# Antibody design against a staphylococcal ribosomal-protein-serine N-acetyltransferase

The target was a ribosomal-protein-serine N-acetyltransferase from Staphylococcus, possibly a single domain of it. Its binding site combined a helical surface, a short loop and an adjoining strand.

Target sequence: MIAYTKVLIKYVFEEFDINRVEIQMSTRNPKSRAIPERLGFTQEGVLRSNERLRGEFSDSYVYSLLRDEYEAVKEE

Starting antibody Fv: VH: QVQLVQSGAEVKKPGSSVKVSCKASGYTFTDYNIHWVRQAPGQGLEWIGVIVPLVSLIAYNQKFKGRATITADKSTSTAYMELSSLRSEDTAVYYCARAPPFTFDGFVDLDVWGQGTLVTVSS VL: QIQLTQSPSSLSASVGDRVTITCSASSSKSGIYWYQQKPGKAPKAWIYKNSNLHSGVPSRFSGSGSGTDYTLTISSLQPEDFATYYCQQLGSGLGTFGGGTKVEIK

Predicted structure:
Amino acid sequence: MIAYTKVLIKYVFEEFDINRVEIQMSTRNPKSRAIPERLGFTQEGVLRSNERLRGEFSDSYVYSLLRDEYEAVKEE
Amino acid sequence: QVQLVQSGAEVKKPGSSVKVSCKASGYTFTDYNIHWVRQAPGQGLEWIGVIVPLVSLIAYNQKFKGRATITADKSTSTAYMELSSLRSEDTAVYYCARAPPFTFDGFVDLDVWGQGTLVTVSS
Amino acid sequence: QIQLTQSPSSLSASVGDRVTITCSASSSKSGIYWYQQKPGKAPKAWIYKNSNLHSGVPSRFSGSGSGTDYTLTISSLQPEDFATYYCQQLGSGLGTFGGGTKVEIK
Repeated sequence: MIAYTKVLIKYVFEEFDINRVEIQMSTRNPKSRAIPERLGFTQEGVLRSNERLRGEFSDSYVYSLLRDEYEAVKEE
Repeated sequence: QVQLVQSGAEVKKPGSSVKVSCKASGYTFTDYNIHWVRQAPGQGLEWIGVIVPLVSLIAYNQKFKGRATITADKSTSTAYMELSSLRSEDTAVYYCARAPPFTFDGFVDLDVWGQGTLVTVSS
Repeated sequence: QIQLTQSPSSLSASVGDRVTITCSASSSKSGIYWYQQKPGKAPKAWIYKNSNLHSGVPSRFSGSGSGTDYTLTISSLQPEDFATYYCQQLGSGLGTFGGGTKVEIK
């Protein structure tokens, strides 16, 4: 999963003129934070009661990566 | 029989929020990306953003930065778009559309569209 | 943001006419995609990457162009081609659509 996400981030930044990508995930799945954290994303916050998961509302972590941050680590 | 089925029409007051759903069927949800596009009455198409459901990676048209939120629920094969701080100029038909993954040379090749959701913002 | 300029914004033509629609992009970084939309319906994918027809698109349609100037051509207009056509560019300013060209039968 992390390797696929890394290829996708490279594609999005290299093929498009964008400054920022986001990754969001439910706070009920805290192990998923490893993906954006290992890829150098910054947690920008938590969206309260943002999505319904299995019939219950849950909060979401919001992670972002900026182009300058991508450029700094893309050679890895 | 690939389908994207959207939630029904909504009437909203200025300053409120709307959340539109887009349920996918007939294909593996995480194999395609979901774009959101809107069309105001008598106007052209305006791209809102994209989600890659496999990894919940999201990019937005900067015009909607801070007001649009795109999410997906893989367990129900459903994408969502929420637009906050609604104004009268947000009155439009909102579409979801899928595109193949970047490896098929078509990240914005919107090959299947939902039926559209009319959102009317009026006082 | 990137602007795509479509022209004309509308046209009237007779069955059998050759119709040409243009799309001028502010960037040449990526290809142009075309969509056909009929009143009251969602758009349909029509042409991808400048000149490739989607499945089911009649051969009277063609796309061409390079750099910042692109065209969609209908060699012999048919009654079912009455629609609005939108171009879209991938790249700078993600998801930019042209303003559309409405094709009306005279």

Numbering is sequential along each chain and follows no antibody scheme. All structures and changes in binding came from computation, not measurement.

In the starting model, heavy-chain CDR-H2 rested against target Met1, Tyr4, Leu8 and Val21 and formed backbone hydrogen bonds with the strand at Glu22 and Gln24. CDR-H3 covered target Val7, Leu8, Tyr11 and Phe16, while light-chain CDR-L3 met the target loop at Phe16 and Ile18. Each variant was built on the best design so far, the template, and compared with it.

## CDR-L3 and CDR-H2 on the flanks of the site

Light-chain G91D was predicted to weaken binding. The glycine had grazed target Glu15, so an aspartate may have been repelled by that acid, although the variant could not be placed reliably enough to tell.

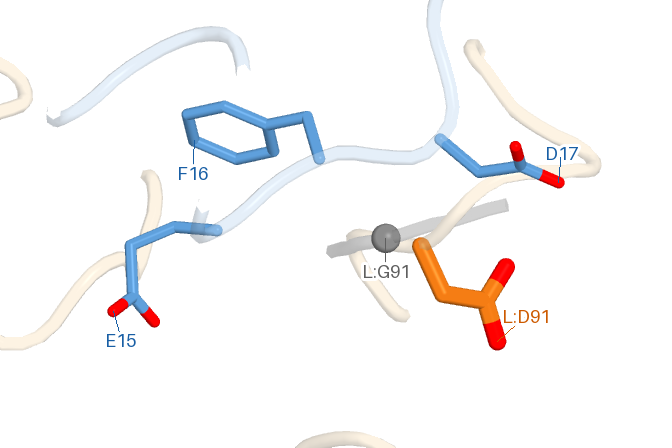
Light-chain G91D laid onto the template's pose near target Glu15, Phe16 and Asp17, with the old side chain gray, the new one orange and target residues blue. Dashes in these pictures mark polar contacts in a single prediction; the text goes by what most predictions agree on, which may be fewer bonds.

Heavy-chain V55N with light-chain S92Y came out far behind in the prediction. The valine had rested on target Met1 and Tyr4, while the serine had only brushed target Asp17. Putting a polar amide on a hydrophobic patch was a plausible cost, but the pose was uncertain and neither substitution was tested alone.

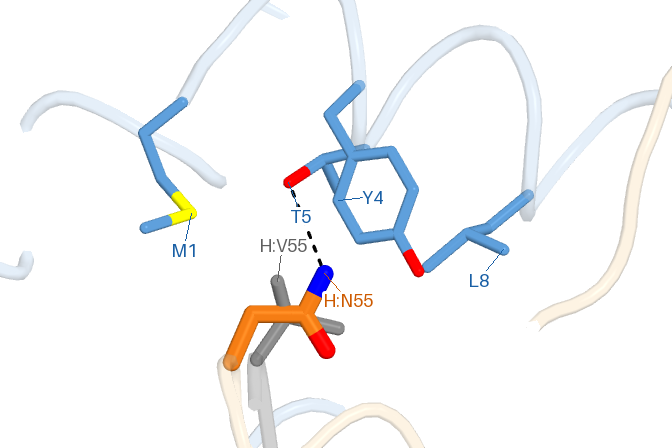
Heavy-chain V55N with target Met1, Tyr4, Thr5 and Leu8.

Light-chain S92K/L94I left predicted binding about the same. The lysine gained a backbone hydrogen bond with target Glu15, while the isoleucine kept the leucine's contact with target Phe16 but lost Ile18. Gain and loss may have cancelled, and the starting design remained the template.

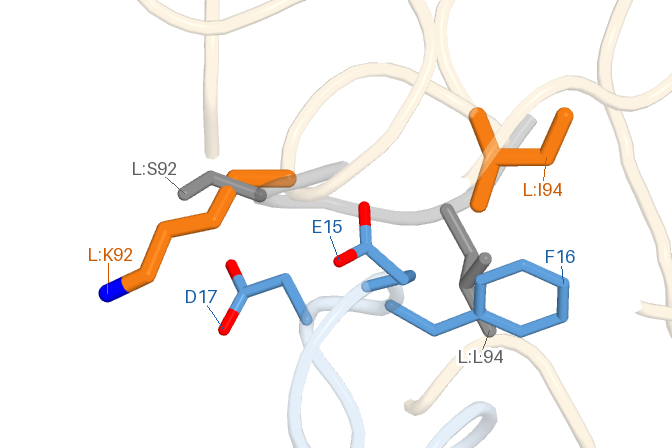
Light-chain S92K/L94I near target Glu15, Phe16 and Asp17, with the old binder laid onto the new pose.

Heavy-chain S56G was predicted to strengthen binding and became the template. The backbone hydrogen bond with target Gln24 survived without the serine side chain. Elsewhere, heavy-chain Val108 met target Tyr11, light-chain Gly91 hydrogen-bonded to target Glu15, and light-chain Leu94 reached target Asp17. Glycine's backbone freedom may have let the whole Fv settle differently.

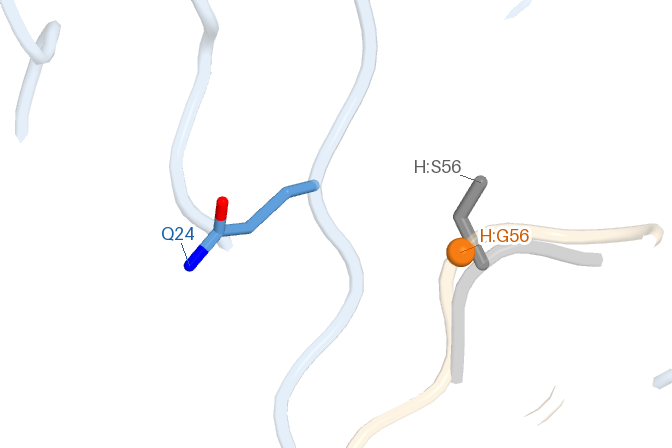
Heavy-chain S56G beside target Gln24.

## CDR-L3 and CDR-H3 where helix meets loop

For heavy-chain F107L with light-chain L94G, the predicted effect was about neutral. In this template, heavy-chain position 107 only skimmed target Tyr11 with either side chain. The glycine traded packing against target Asp17 for glancing contact with Phe16 and Asp17, suggesting that the light-chain leucine had contributed little.

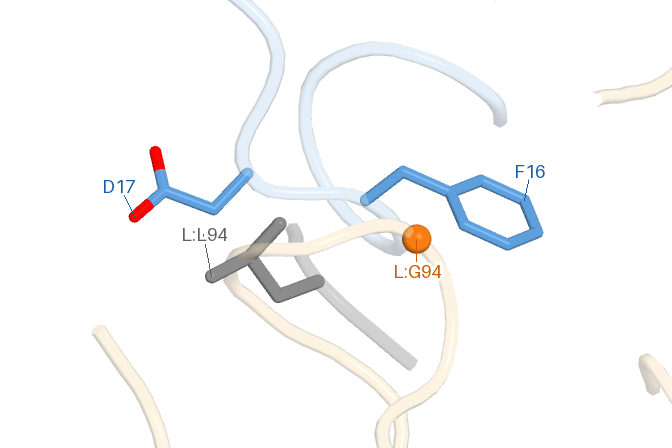
Light-chain L94G with target Phe16 and Asp17.

Light-chain G93R came out level in the prediction. The glycine's backbone hydrogen bonds with target Glu15, Phe16 and Asp17 gave way to packing against Phe16, Asp17 and Arg67. Heavy-chain Ala59 and Val108 also gained contacts, but the lost bonds and the like charge of target Arg67 may have offset these gains.

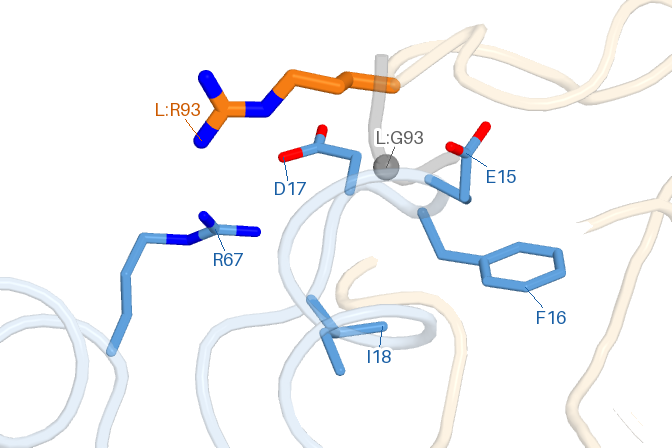
Light-chain G93R among target Glu15, Phe16, Asp17, Ile18 and Arg67.

The variant combining heavy-chain F104L with light-chain G93K/L94G was predicted to bind more tightly, and all three substitutions were carried forward. The new leucine settled against target Val7, which the phenylalanine had hardly reached. Light-chain Lys93 kept the backbone bond with target Glu15 and lay against Phe16 and Asp17, while light-chain Gly94 added its own backbone bond to that glutamate. Heavy-chain Ala59 also met target Ile18. Either loop, or both, could have supplied the benefit.

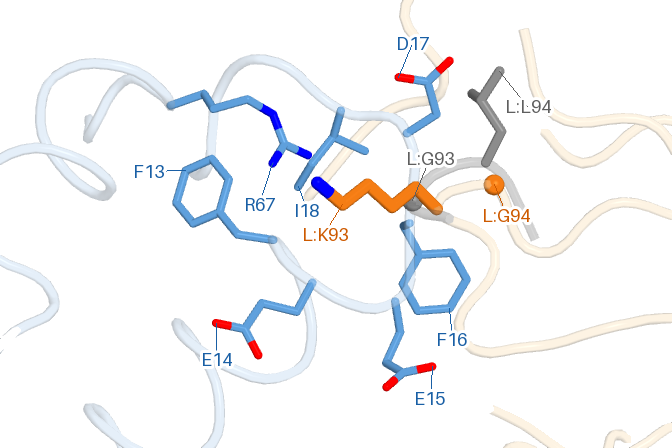
Light-chain G93K/L94G beside target residues Phe13 through Ile18 and Arg67.

Heavy-chain P101A/D105E made no appreciable difference to predicted binding. Alanine, like proline, only grazed target Tyr4, and neither acidic residue held a steady contact. Target Tyr11 exchanged heavy-chain Phe102 for Leu104 and Phe107, part of a rearrangement that apparently brought no net gain.

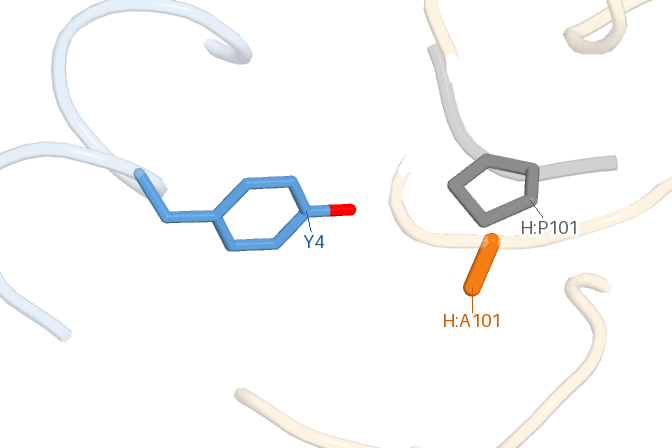
Heavy-chain P101A near target Tyr4.

The predicted effect of heavy-chain P101A with light-chain G31Y/G95L was negative. The alanine formed a backbone hydrogen bond to target Tyr4, the new tyrosine found no stable partner, and the leucine pressed on target Phe16, which glycine had only brushed. Meanwhile, heavy-chain His35, Ala59 and Phe102 lost target Phe16, Ile18 and Leu8, respectively. These losses may have outweighed the additions, which included hydrogen bonds to the backbone of target Arg52.

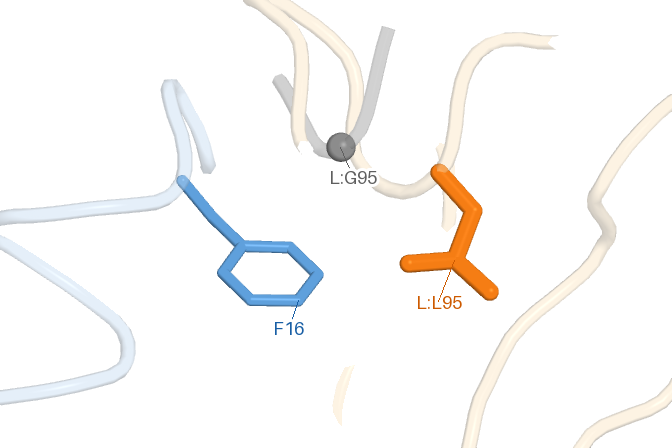
Light-chain G95L beside target Phe16.

Light-chain K93P/G94P was predicted to weaken binding greatly. Both positions lost their backbone hydrogen bonds with target Glu15, though packing against Asp17 remained. Proline lacks an amide hydrogen and restricts backbone shape, which probably suited this stretch poorly.

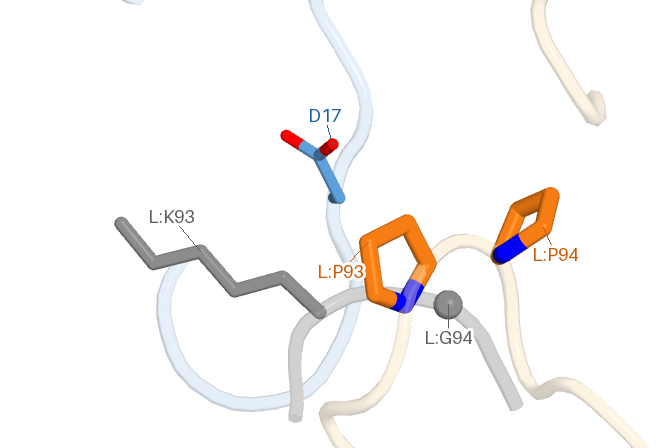
Light-chain K93P/G94P near target Asp17, with the old binder laid onto the new pose.

## CDR-H2 and CDR-L3 at opposite ends of the helix

Heavy-chain V55T with light-chain G91K fell far behind in the prediction. Threonine kept the valine's contacts with target Tyr4 and Leu8 but lost Met1. The lysine hydrogen-bonded to the target backbone at Glu14 and Glu15, where glycine had bonded only to Glu15. A hydroxyl on the hydrophobic patch, added bulk in CDR-L3, or both may have been responsible.

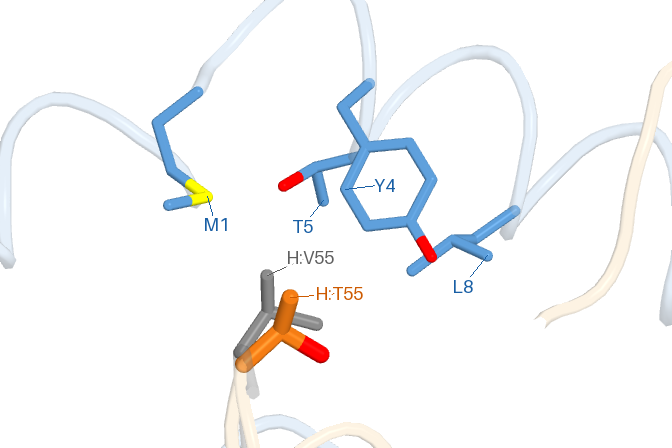
Heavy-chain V55T with target Met1, Tyr4, Thr5 and Leu8.

With heavy-chain L54I/G56S/A99G, the Fv was predicted to bind more weakly. Isoleucine scarcely reached target Tyr4, on which the leucine had rested, and heavy-chain Val55 lost that ring too. The serine kept the bond with target Gln24, and heavy-chain position 99 had no steady contact either way. Looser packing and reversal of the earlier glycine substitution were both plausible causes.

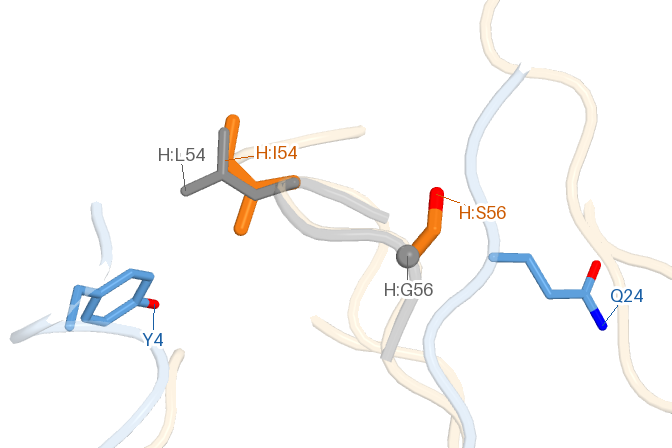
Heavy-chain L54I/G56S with target Tyr4 and Gln24.

Light-chain G95L on its own had a negative predicted effect. Leucine again turned a faint contact with target Phe16 into packing, while heavy-chain His35 lost that ring, heavy-chain Ala59 lost target Ile18, and heavy-chain Gly106 lost its bond to target Tyr11. The added bulk seemed to disturb the fit around it.

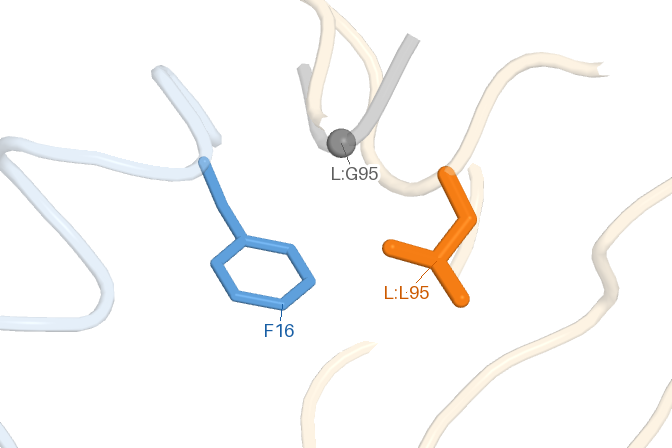
Light-chain G95L next to target Phe16.

## The hydrophobic face from target Tyr4 to Phe16

Heavy-chain P101A/T103P came out ahead in the prediction and became the template. Alanine made a backbone hydrogen bond to target Tyr4, while the new proline gave up the threonine's slight contact with target Tyr11. Heavy-chain Leu104 took over target Leu8 and Tyr11 from heavy-chain Phe102, and heavy-chain Leu54 gained target Met1. Moving the proline may have reshaped CDR-H3 to seat its leucine on the helix. P101A had brought no net gain in earlier combinations, but T103P was never tested alone.

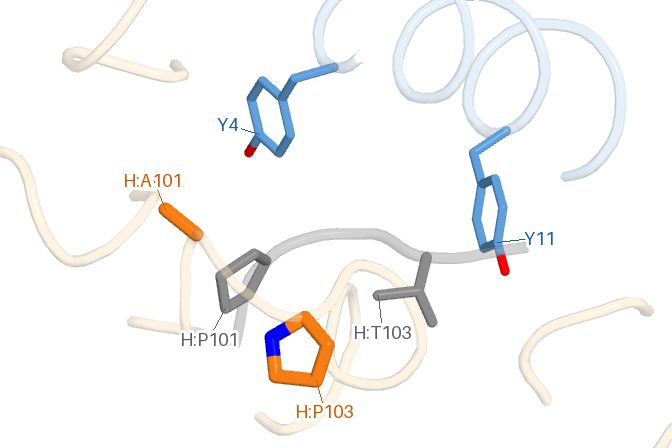
Heavy-chain P101A/T103P with target Tyr4 and Tyr11.

On this template, light-chain G95L was predicted to weaken binding sharply. The leucine again lay against target Phe16, and light-chain Leu90 gained target Glu15 and Phe16. The contacts did not explain the loss, but all the G95L variants were consistent with a need for glycine's small size or flexibility.

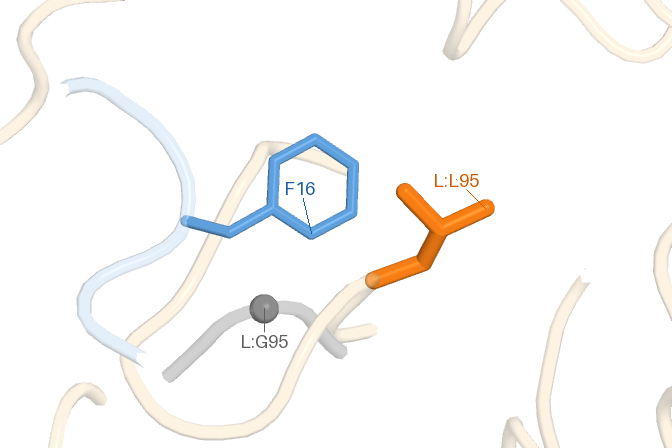
Light-chain G95L near target Phe16, with the old binder laid onto the new pose.

Heavy-chain A101P/L104F, which restored two starting residues, came out behind in the prediction. Proline lost the backbone bond to target Tyr4. Phenylalanine contacted target Val7 and Tyr11 and made a backbone bond to the latter, but leucine had also covered target Tyr4 and Leu8. The branched side chain may have fitted the helix better, though the two effects were not separated.

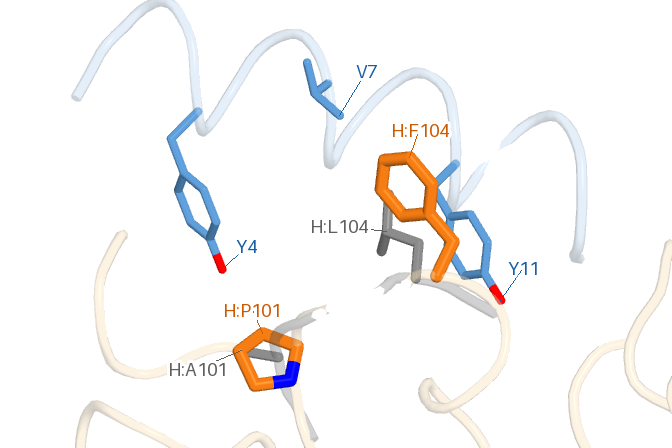
Heavy-chain A101P/L104F near target Tyr4, Val7 and Tyr11, with the old binder laid onto the new pose.

The predicted effect of heavy-chain V55L/F107I was strongly negative. Leucine added target Thr5 and Leu8 to the valine's contacts, but its heavy-chain neighbors Leu54 and Leu57 lost target Met1 and Leu8, respectively. Heavy-chain Phe107 had by now settled on target Leu8, Val12 and Phe16, and isoleucine held none of them. Losing the ring may have cost more here than in the earlier template, where it was hardly engaged. Crowding in CDR-H2 could also have contributed.

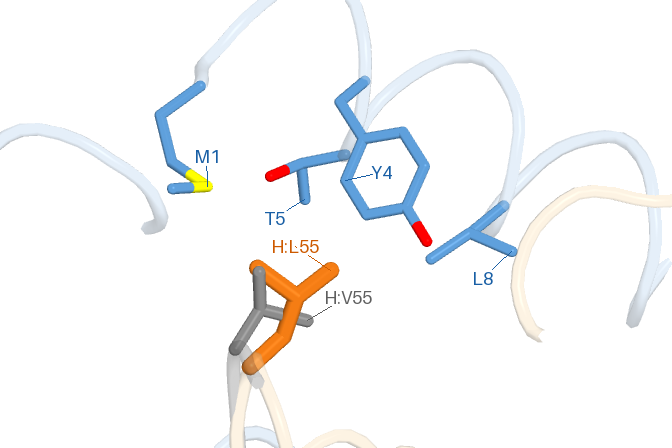
Heavy-chain V55L with target Met1, Tyr4, Thr5 and Leu8.

The heavy-chain L57A/F102E variant was predicted to bind far more weakly. Leucine had bridged the target's helix and strand through Leu8, Val21 and Ile23, whereas alanine only skimmed that surface. Glutamate largely lost the phenylalanine's contact with target Tyr4. Both substitutions removed hydrophobic packing, the likely cause of the decline.

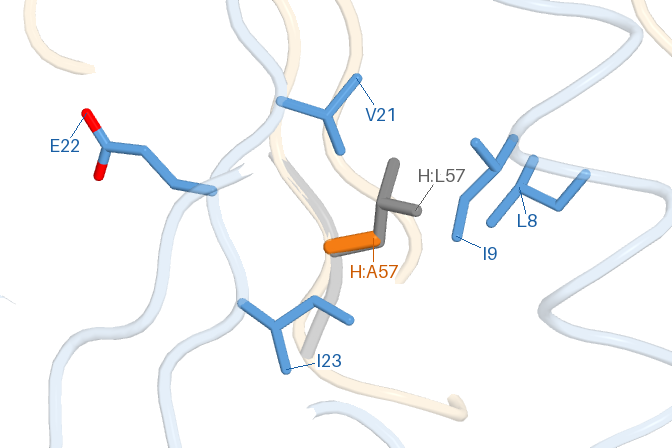
Heavy-chain L57A with target Leu8, Ile9, Val21, Glu22 and Ile23.

## The interface as a whole

The best design carried heavy-chain S56G/P101A/T103P/F104L and light-chain G93K/L94G. It came out far ahead of the start in the prediction, and its interface was modelled with moderate confidence.

Final sequence: VH: QVQLVQSGAEVKKPGSSVKVSCKASGYTFTDYNIHWVRQAPGQGLEWIGVIVPLVGLIAYNQKFKGRATITADKSTSTAYMELSSLRSEDTAVYYCARAPAFPLDGFVDLDVWGQGTLVTVSS VL: QIQLTQSPSSLSASVGDRVTITCSASSSKSGIYWYQQKPGKAPKAWIYKNSNLHSGVPSRFSGSGSGTDYTLTISSLQPEDFATYYCQQLGSKGGTFGGGTKVEIK

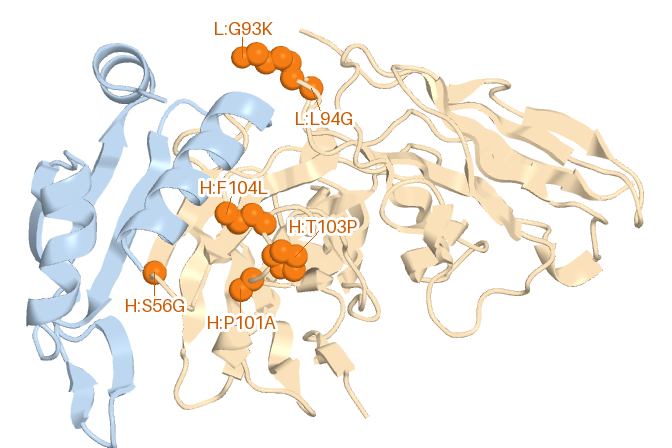
The final complex, with the target pale blue, the binder pale orange and side chains that differ from the start as orange spheres.

The predictions favored hydrophobic cover for the target helix, supplied mainly by the heavy chain. Heavy-chain Leu104 spanned target Tyr4, Val7, Leu8 and Tyr11, heavy-chain Phe107 placed an aromatic ring on target Leu8, Val12 and Phe16, and heavy-chain Leu57 reached from helix to strand. Nonpolar heavy-chain Leu54, Val55 and Phe102 covered the patch at target Met1 and Tyr4. These preferences were inferred largely from combined substitutions.

The favored polar contacts ran through the backbone: heavy-chain Gly56, Ile58 and Ala101 bonded to target Gln24, Glu22 and Tyr4, respectively. Single substitutions supported glycine at heavy-chain position 56 and light-chain positions 91 and 95. The predictions disfavored variants that replaced heavy-chain Val55 with a polar or larger residue, stripped hydrophobic bulk from heavy-chain positions 57 and 102, put prolines at light-chain positions 93 and 94, or enlarged light-chain Gly91 or Gly95, even when the larger residue made new contacts.